User: The target is glutathione-specific gamma-glutamylcyclotransferase from Enterobacterales.

Target sequence: MLTREFLKSADCQSSFGPIEESLLLSTEQRTESLHQFLLNKPTKGPLWVFGYGSLMWNPLLDHDRVETAHLEGWSREFCLSLIAGRGTAEAPGRMLALVKGGSTTGLAFKLCCESWESELALLWKREMLTGCYRPLWQPLTLESGEIIEALVFVANPQHCLFKIKESMACQARIIASAQGPLGKNLTYLQEMVVTFQRYGIQEPTLTALTEYAAQLSMEMSATTSE

Starting minibinder: SMKAFKKRIRELLREIKETIKKIQALDDDEDDEEEEKRLLKKLDKLMKELAKVLKAFHEAYGIQLVRQAQEALESDDEGEQYGAINYLYLIFVQ

Backbone model:
């Protein structure tokens, strides 16, 4: 039960509070970003969203269809500071994004025609909160061979939350130790690996990172006994 | 439905955040003690209802984030409870 003492404490206003307002995009910036994105839609038709991370196992997105899809020219990387949920602003974790180069197999979500506008607005609040992602229209190749245009969120390398290429050892140490109110950063990567196995997705570098972080986490627990 | 769960969760989170703001705005004056007690009781009821809705949502859709948030709300740790509220607000409302 939340107490008055806690709700008025410094702890409430720091590590467990909302993201600091200086890190947030303004409502005007987010609204303008969405407006410009929709004006640039390359084709008429359904709105598709590409899931390559948490959307794959935590979609929270009303959709008519979900299909395995291939995105050329972008690859997965843990290149963003994770400051909420499974990390904090004071001790950030790492969050998955896409960086230029390579390719990614993920899921294409076709938004429902009757709710796509409200679903997109909610997705924008979630993904465009700080501006650490850039929304792009990108072609996806579906399992059928059909090519569709989809919303893809990629890393914004100009953003203060973006981390210039870190070694796997550095990433693994951060991920092994970072946690927030919803659990450990490592748990995110473990869920990711299980999901990749479910869909037959090959990400050997990210699997190796996850295993390394898990080993470091075990070593940290063992040393606390003296 | 998923849409119905999202709507209910959003409504509860808005009420929770409003109630928290009201509690935080109260002075330490004796005149506020009954209002504070009422608001804290309301907050506890809203948080229990949110945990119940999240449990039903996870049972229906198997979403790990939802289960983890429900567990944090039901923990003994006020930091985990409040952090879960703020995180859920971020992804469902804000």

Model: All structures and outcomes here are computed predictions, with no experimental confirmation.

User: What does F92A, in the binder's helix 4, do?

Model: It is predicted to impair binding. F92 only grazes the target's L60 and L122, yet with alanine the model cannot place the binder reliably. Such light contacts hardly explain that, though the ring may also support the binder's own fold.

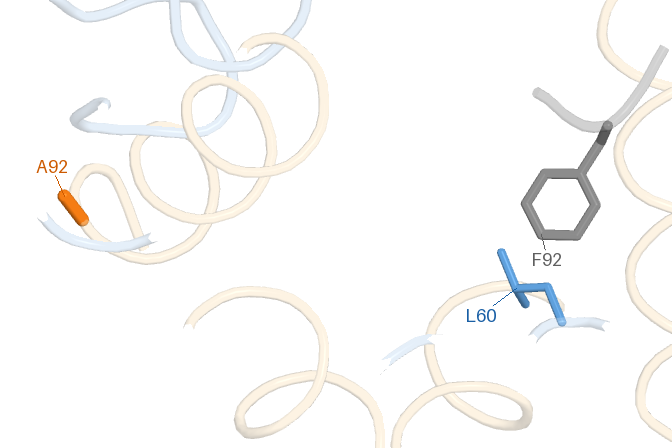
F92A is overlaid on the earlier pose near target L60, with the old side chain gray, the new one orange and target residues blue. These views use one predicted model apiece and draw its polar contacts as dashes; the text counts only contacts that most of the models share.

User: What about L40Y in helix 2?

Model: This design is less likely to bind than the start, by the model. L40 lightly touches the target's L2, T3 and R4, and the tyrosine version has no dependable bound arrangement. A larger ring may be hard to fit beside the target's N-terminus.

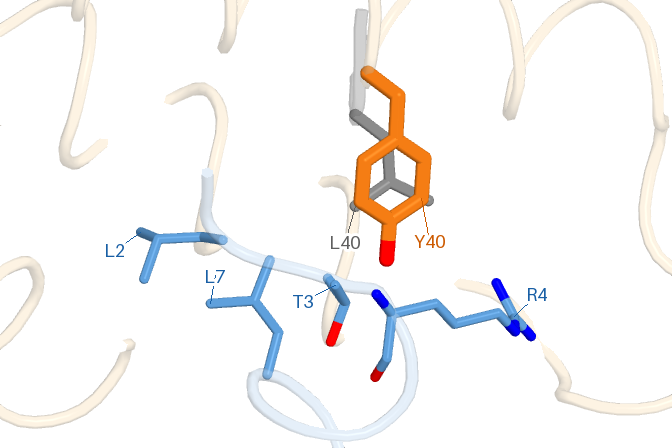
L40Y is shown with target L2, T3, R4 and L7.

User: And L65T in helix 3?

Model: Predicted binding is reduced. L65 rests against the target's N58 and hydrogen-bonds to it through the backbone. With threonine, the binder's placement becomes uncertain. A short, β-branched side chain could pack less well or unsettle the helix.

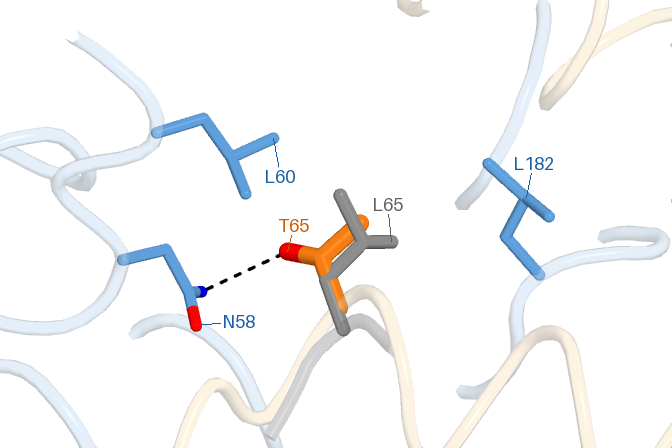
L65T is shown with target N58, L60 and L182.

User: How does A72L, further along helix 3, fare?

Model: Predicted binding is essentially unchanged, so the start remains the best design so far. A72 just reaches the target's P181, while leucine lies against L182. Among other shifts, binder Y87 trades target A84 and G85 for F16, so gains and losses may cancel.

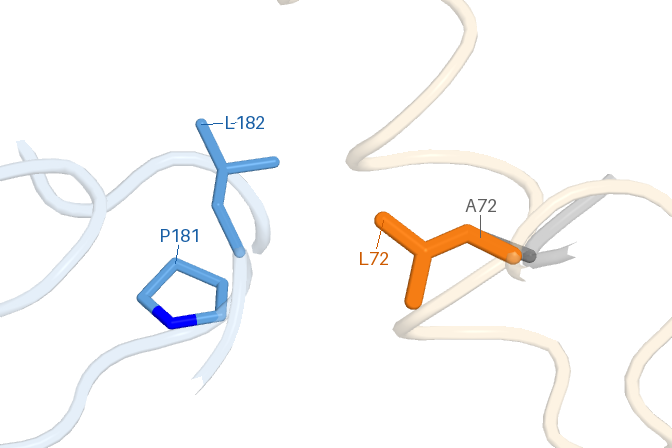
A72L is shown with target P181 and L182.

User: What happens with L90F in helix 4?

Model: The design is about as likely to bind as the start, by the model, and the mutation is not kept. Leucine contacts the target's I19 and L129, whereas phenylalanine retains only L129. Extra bulk seems to add nothing on this hydrophobic patch.

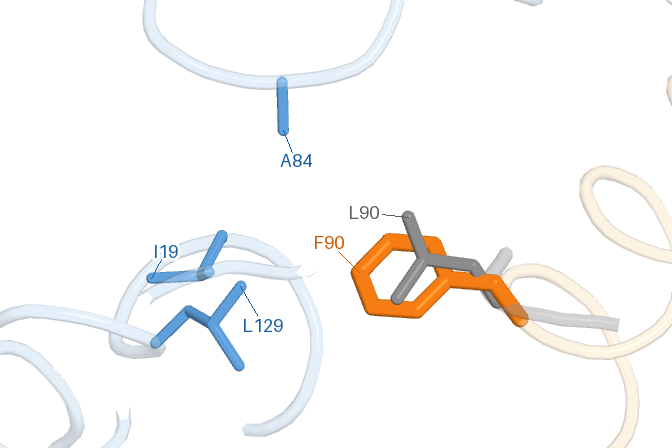
L90F is shown with target I19, A84 and L129.

User: What does L65Y do?

Model: It is expected to hurt. Leucine's fit against target N58 gives way to a complex the model cannot settle. Since both a smaller and a larger replacement fare worse, the position may need leucine's shape or its wholly nonpolar character.

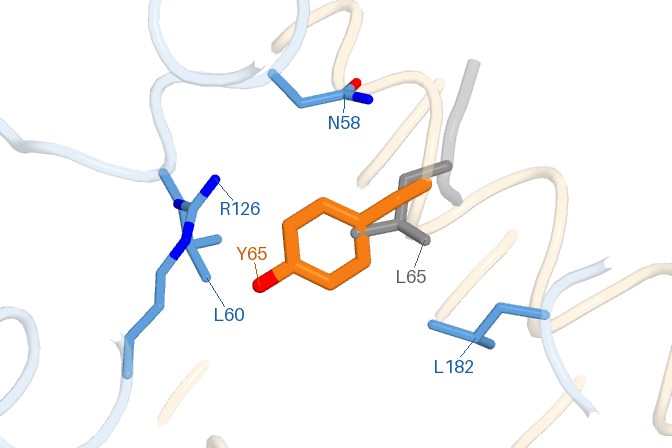
L65Y is shown with target N58, L60, R126 and L182.

User: And I20V in helix 1?

Model: Predicted binding stays about level, and I20 is retained. Both side chains contact the target's L7, which suggests that a slightly smaller hydrophobic residue can do the same job.

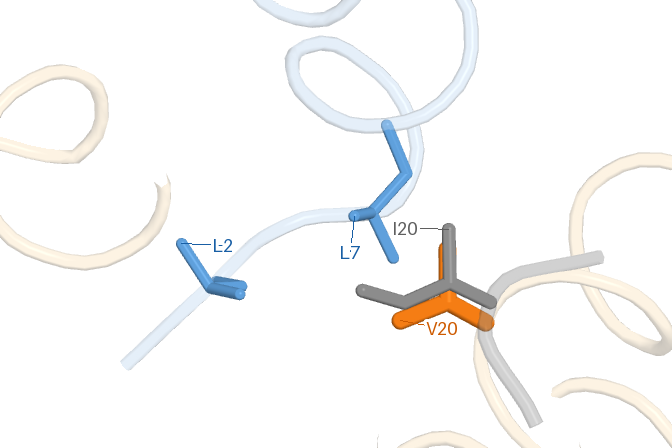
I20V is shown with target L2 and L7.

User: What about Q24K in helix 1 together with E78D in helix 4?

Model: The pair makes little difference to predicted binding and is not carried forward. K24 still contacts target L7 but lacks glutamine's hydrogen bonds with L7 and K8. The shorter D78 stays against target L2 and F6, exchanging hydrogen bonds with T3 for one to M1's backbone. These particular polar contacts appear replaceable.

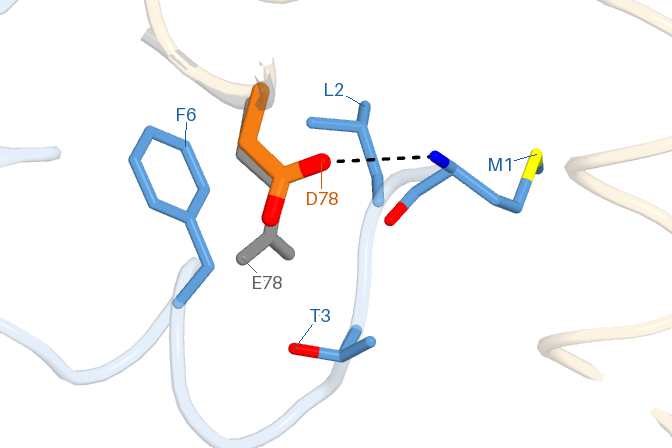
E78D is shown with target M1, L2, T3 and F6.

User: How does Q64P, at the start of helix 3, turn out?

Model: The modelled interface improves, making this the best design so far. Q64 contacts the target's E191 and forms a backbone hydrogen bond with N58, while proline only brushes W57, N58 and E191. The contacts therefore do not explain the gain. Proline often suits a helix's first turn and may steady the backbone here.

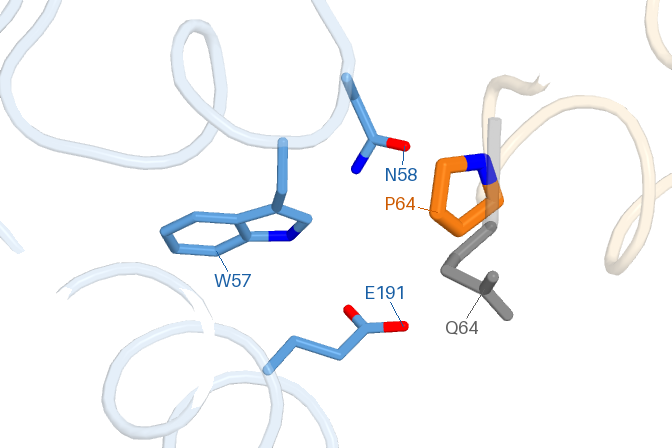
Q64P is shown with target W57, N58 and E191.

User: With P64 in place, what do Q24K and the helix 4 mutation I91L do?

Model: Together they are predicted to impair binding, so neither is kept. Position 24 loses its hydrogen bonds with target L7 and K8, and lysine merely skims those residues, C12 and Q13. L91 contacts target R126 as isoleucine does. The loss at 24 is a plausible cause, but Q24K is tolerated alongside E78D, and neither mutation appears alone.

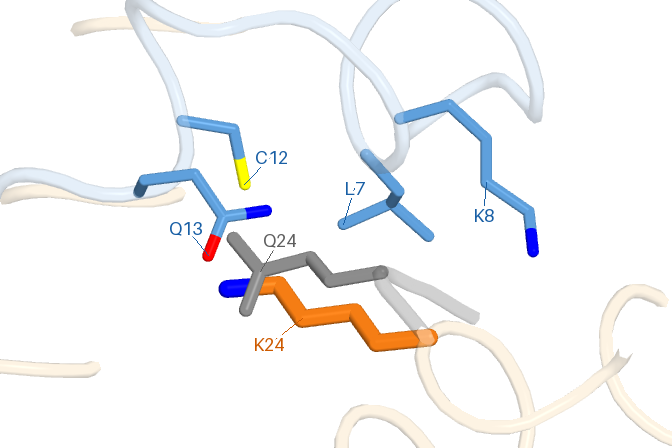
Q24K is shown with target L7, K8, C12 and Q13.

User: What about Q68D in helix 3?

Model: Predicted binding is greatly improved, and this becomes the best design so far. Glutamine hydrogen-bonds to the target's R86 and E191, whereas aspartate forms a salt bridge with R86. The binder's neighbouring R67 now pairs with E191, so each of these target charges meets its opposite, which probably accounts for the gain. Backbone hydrogen bonds also appear from binder K3 to target D62 and from binder V93 to target K125.

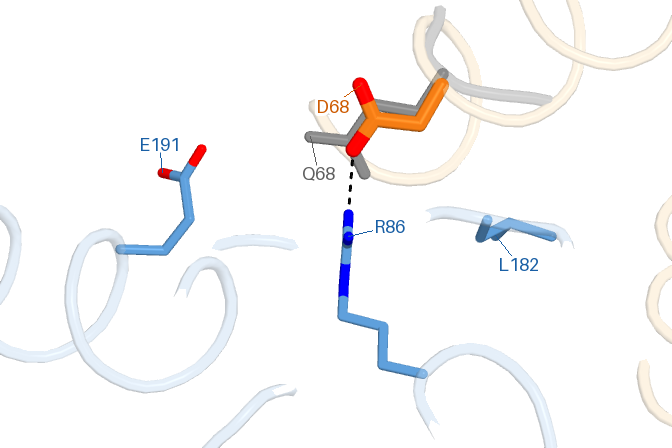
Q68D is shown with target R86, L182 and E191.

User: On top of P64 and D68, what does I91W do?

Model: It is expected to hurt, so I91 stays. Tryptophan keeps the contact with target R126 and also reaches N58 and L60. Binder K6 gains a salt bridge with target D62, but binder M2 and K3 lose their contacts with L61 and D62. The large ring may disturb how helix 1 meets this target loop.

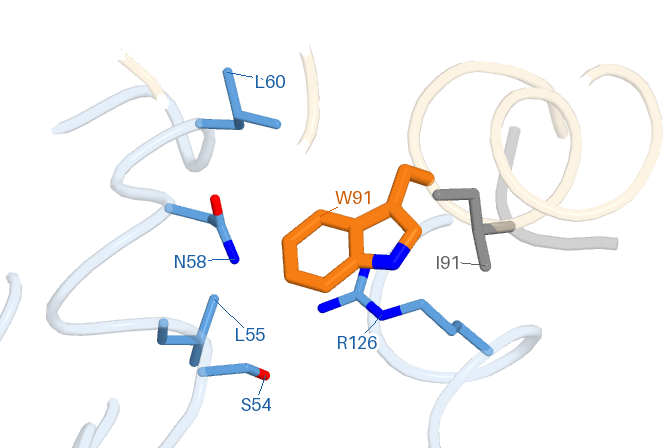
I91W is shown with target S54, L55, N58, L60 and R126.

User: And P64E?

Model: The modelled interface deteriorates sharply, and proline is retained. Both residues lie against the target's E191, but glutamate brings a negative charge close to it. The backbone hydrogen bond to target N58 returns, while those made by binder K3 and V93 disappear. Charge repulsion, perhaps combined with the loss of proline's rigidity, is the likely explanation.

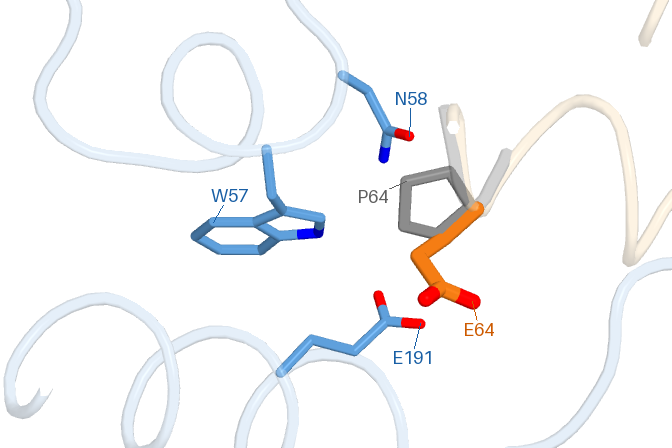
P64E is shown with target W57, N58 and E191.

User: What comes of E80M in helix 4 with Q94F at the C-terminus?

Model: This design is more likely to bind, by the model, and both mutations join the best design so far. E80 scarcely reaches the target's F16 and P181, while methionine settles against F16. F94 preserves the backbone hydrogen bond to target R30 and adds packing against L24, R30 and L129. Both plausibly help by covering nonpolar surface, but their contributions cannot be separated.

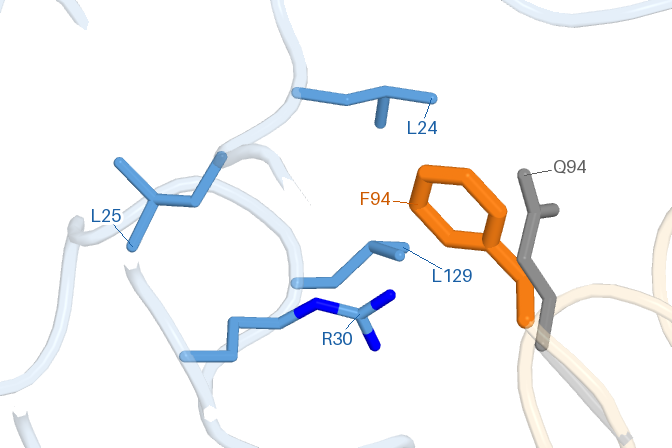
Q94F is shown with target L24, L25, R30 and L129.

User: How about I63V, in the loop before helix 3, with Y87H in helix 4?

Model: Predicted binding is greatly reduced, and the pair is dropped. V63 keeps isoleucine's contacts with target N58 and L60. H87 keeps tyrosine's with A84, G85 and L182, even adding a hydrogen bond to G85's backbone. Elsewhere, binder K3 loses target D62, and binder Y82 loses G17 and P18. The smaller side chains may fit less snugly, but the local contacts do not explain so large a decline.

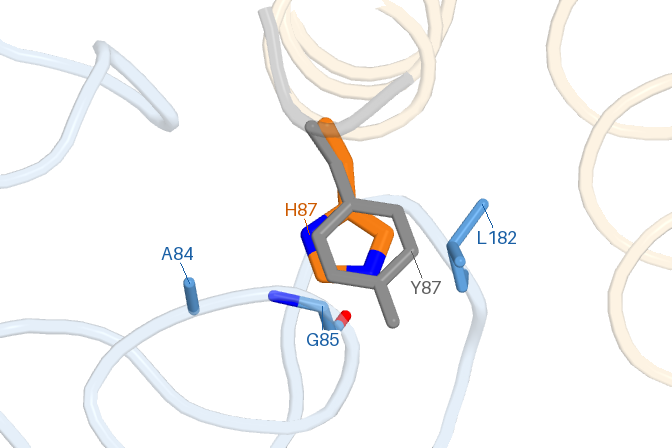
Y87H is shown with target A84, G85 and L182.

User: What do G79I and Y87V, both in helix 4, do?

Model: They are predicted to impair binding and are not adopted. Glycine hardly meets the target's F6 and F16, while isoleucine contacts both, plus S15. V87 retains target G85 and L182 but loses A84. Binder M2, K3 and K6 also lose contacts with target L61 or D62. Either added bulk at 79 or the missing ring at 87 could shift the binder.

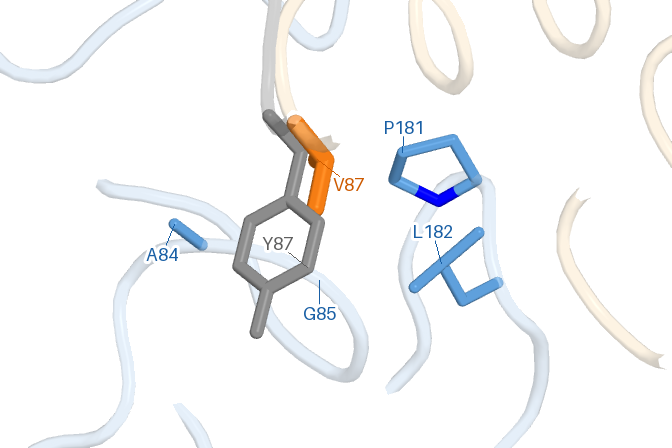
Y87V is shown with target A84, G85, P181 and L182.

User: Which design is best overall?

Model: It is the one carrying Q64P, Q68D, E80M and Q94F. By the model, it is far more likely to bind than the start, and its interface is predicted with confidence.

Final sequence: SMKAFKKRIRELLREIKETIKKIQALDDDEDDEEEEKRLLKKLDKLMKELAKVLKAFHEAYGIPLVRDAQEALESDDEGMQYGAINYLYLIFVF

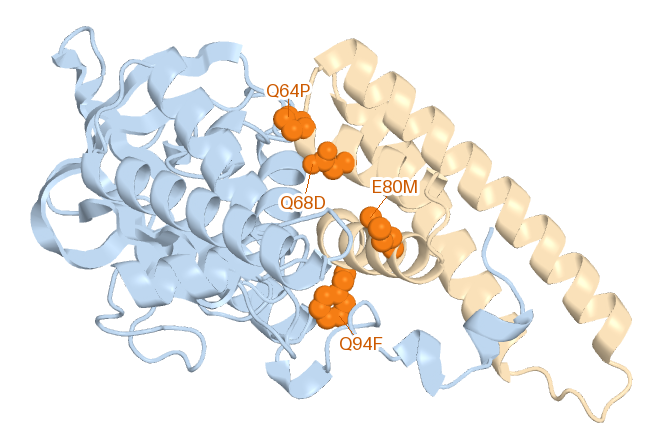
The final complex shows the target in pale blue and the binder in pale orange, with side chains that differ from the start as orange spheres.

User: What does this target want from a binder?

Model: The predictions favor matched charges at the target's R86 and E191, supplied by binder D68 and R67, with proline at 64. They also favor, as a pair, hydrophobic M80 against target F16 and aromatic F94 against target L24, R30 and L129.

Much of the remaining modelled interface is nonpolar or aromatic on the binder's side. Binder M2, F57, I63, L65 and F92 surround the target loop containing N58 and L60. Binder I23, L43, M47 and Y82 cover target L2 and L7, with the binder's acidic D28 and E36 meeting R4 and K8 nearby. Binder Y87 spans target A84, G85 and L182.

The predictions argue against glutamate at 64, threonine or tyrosine at 65, alanine at 92, and bulky rings at 40 or 91. Keeping Y87 also looks prudent, although its replacements come only alongside other mutations. Added contacts alone are a poor guide, since larger side chains can gain them while the modelled interface loses others elsewhere.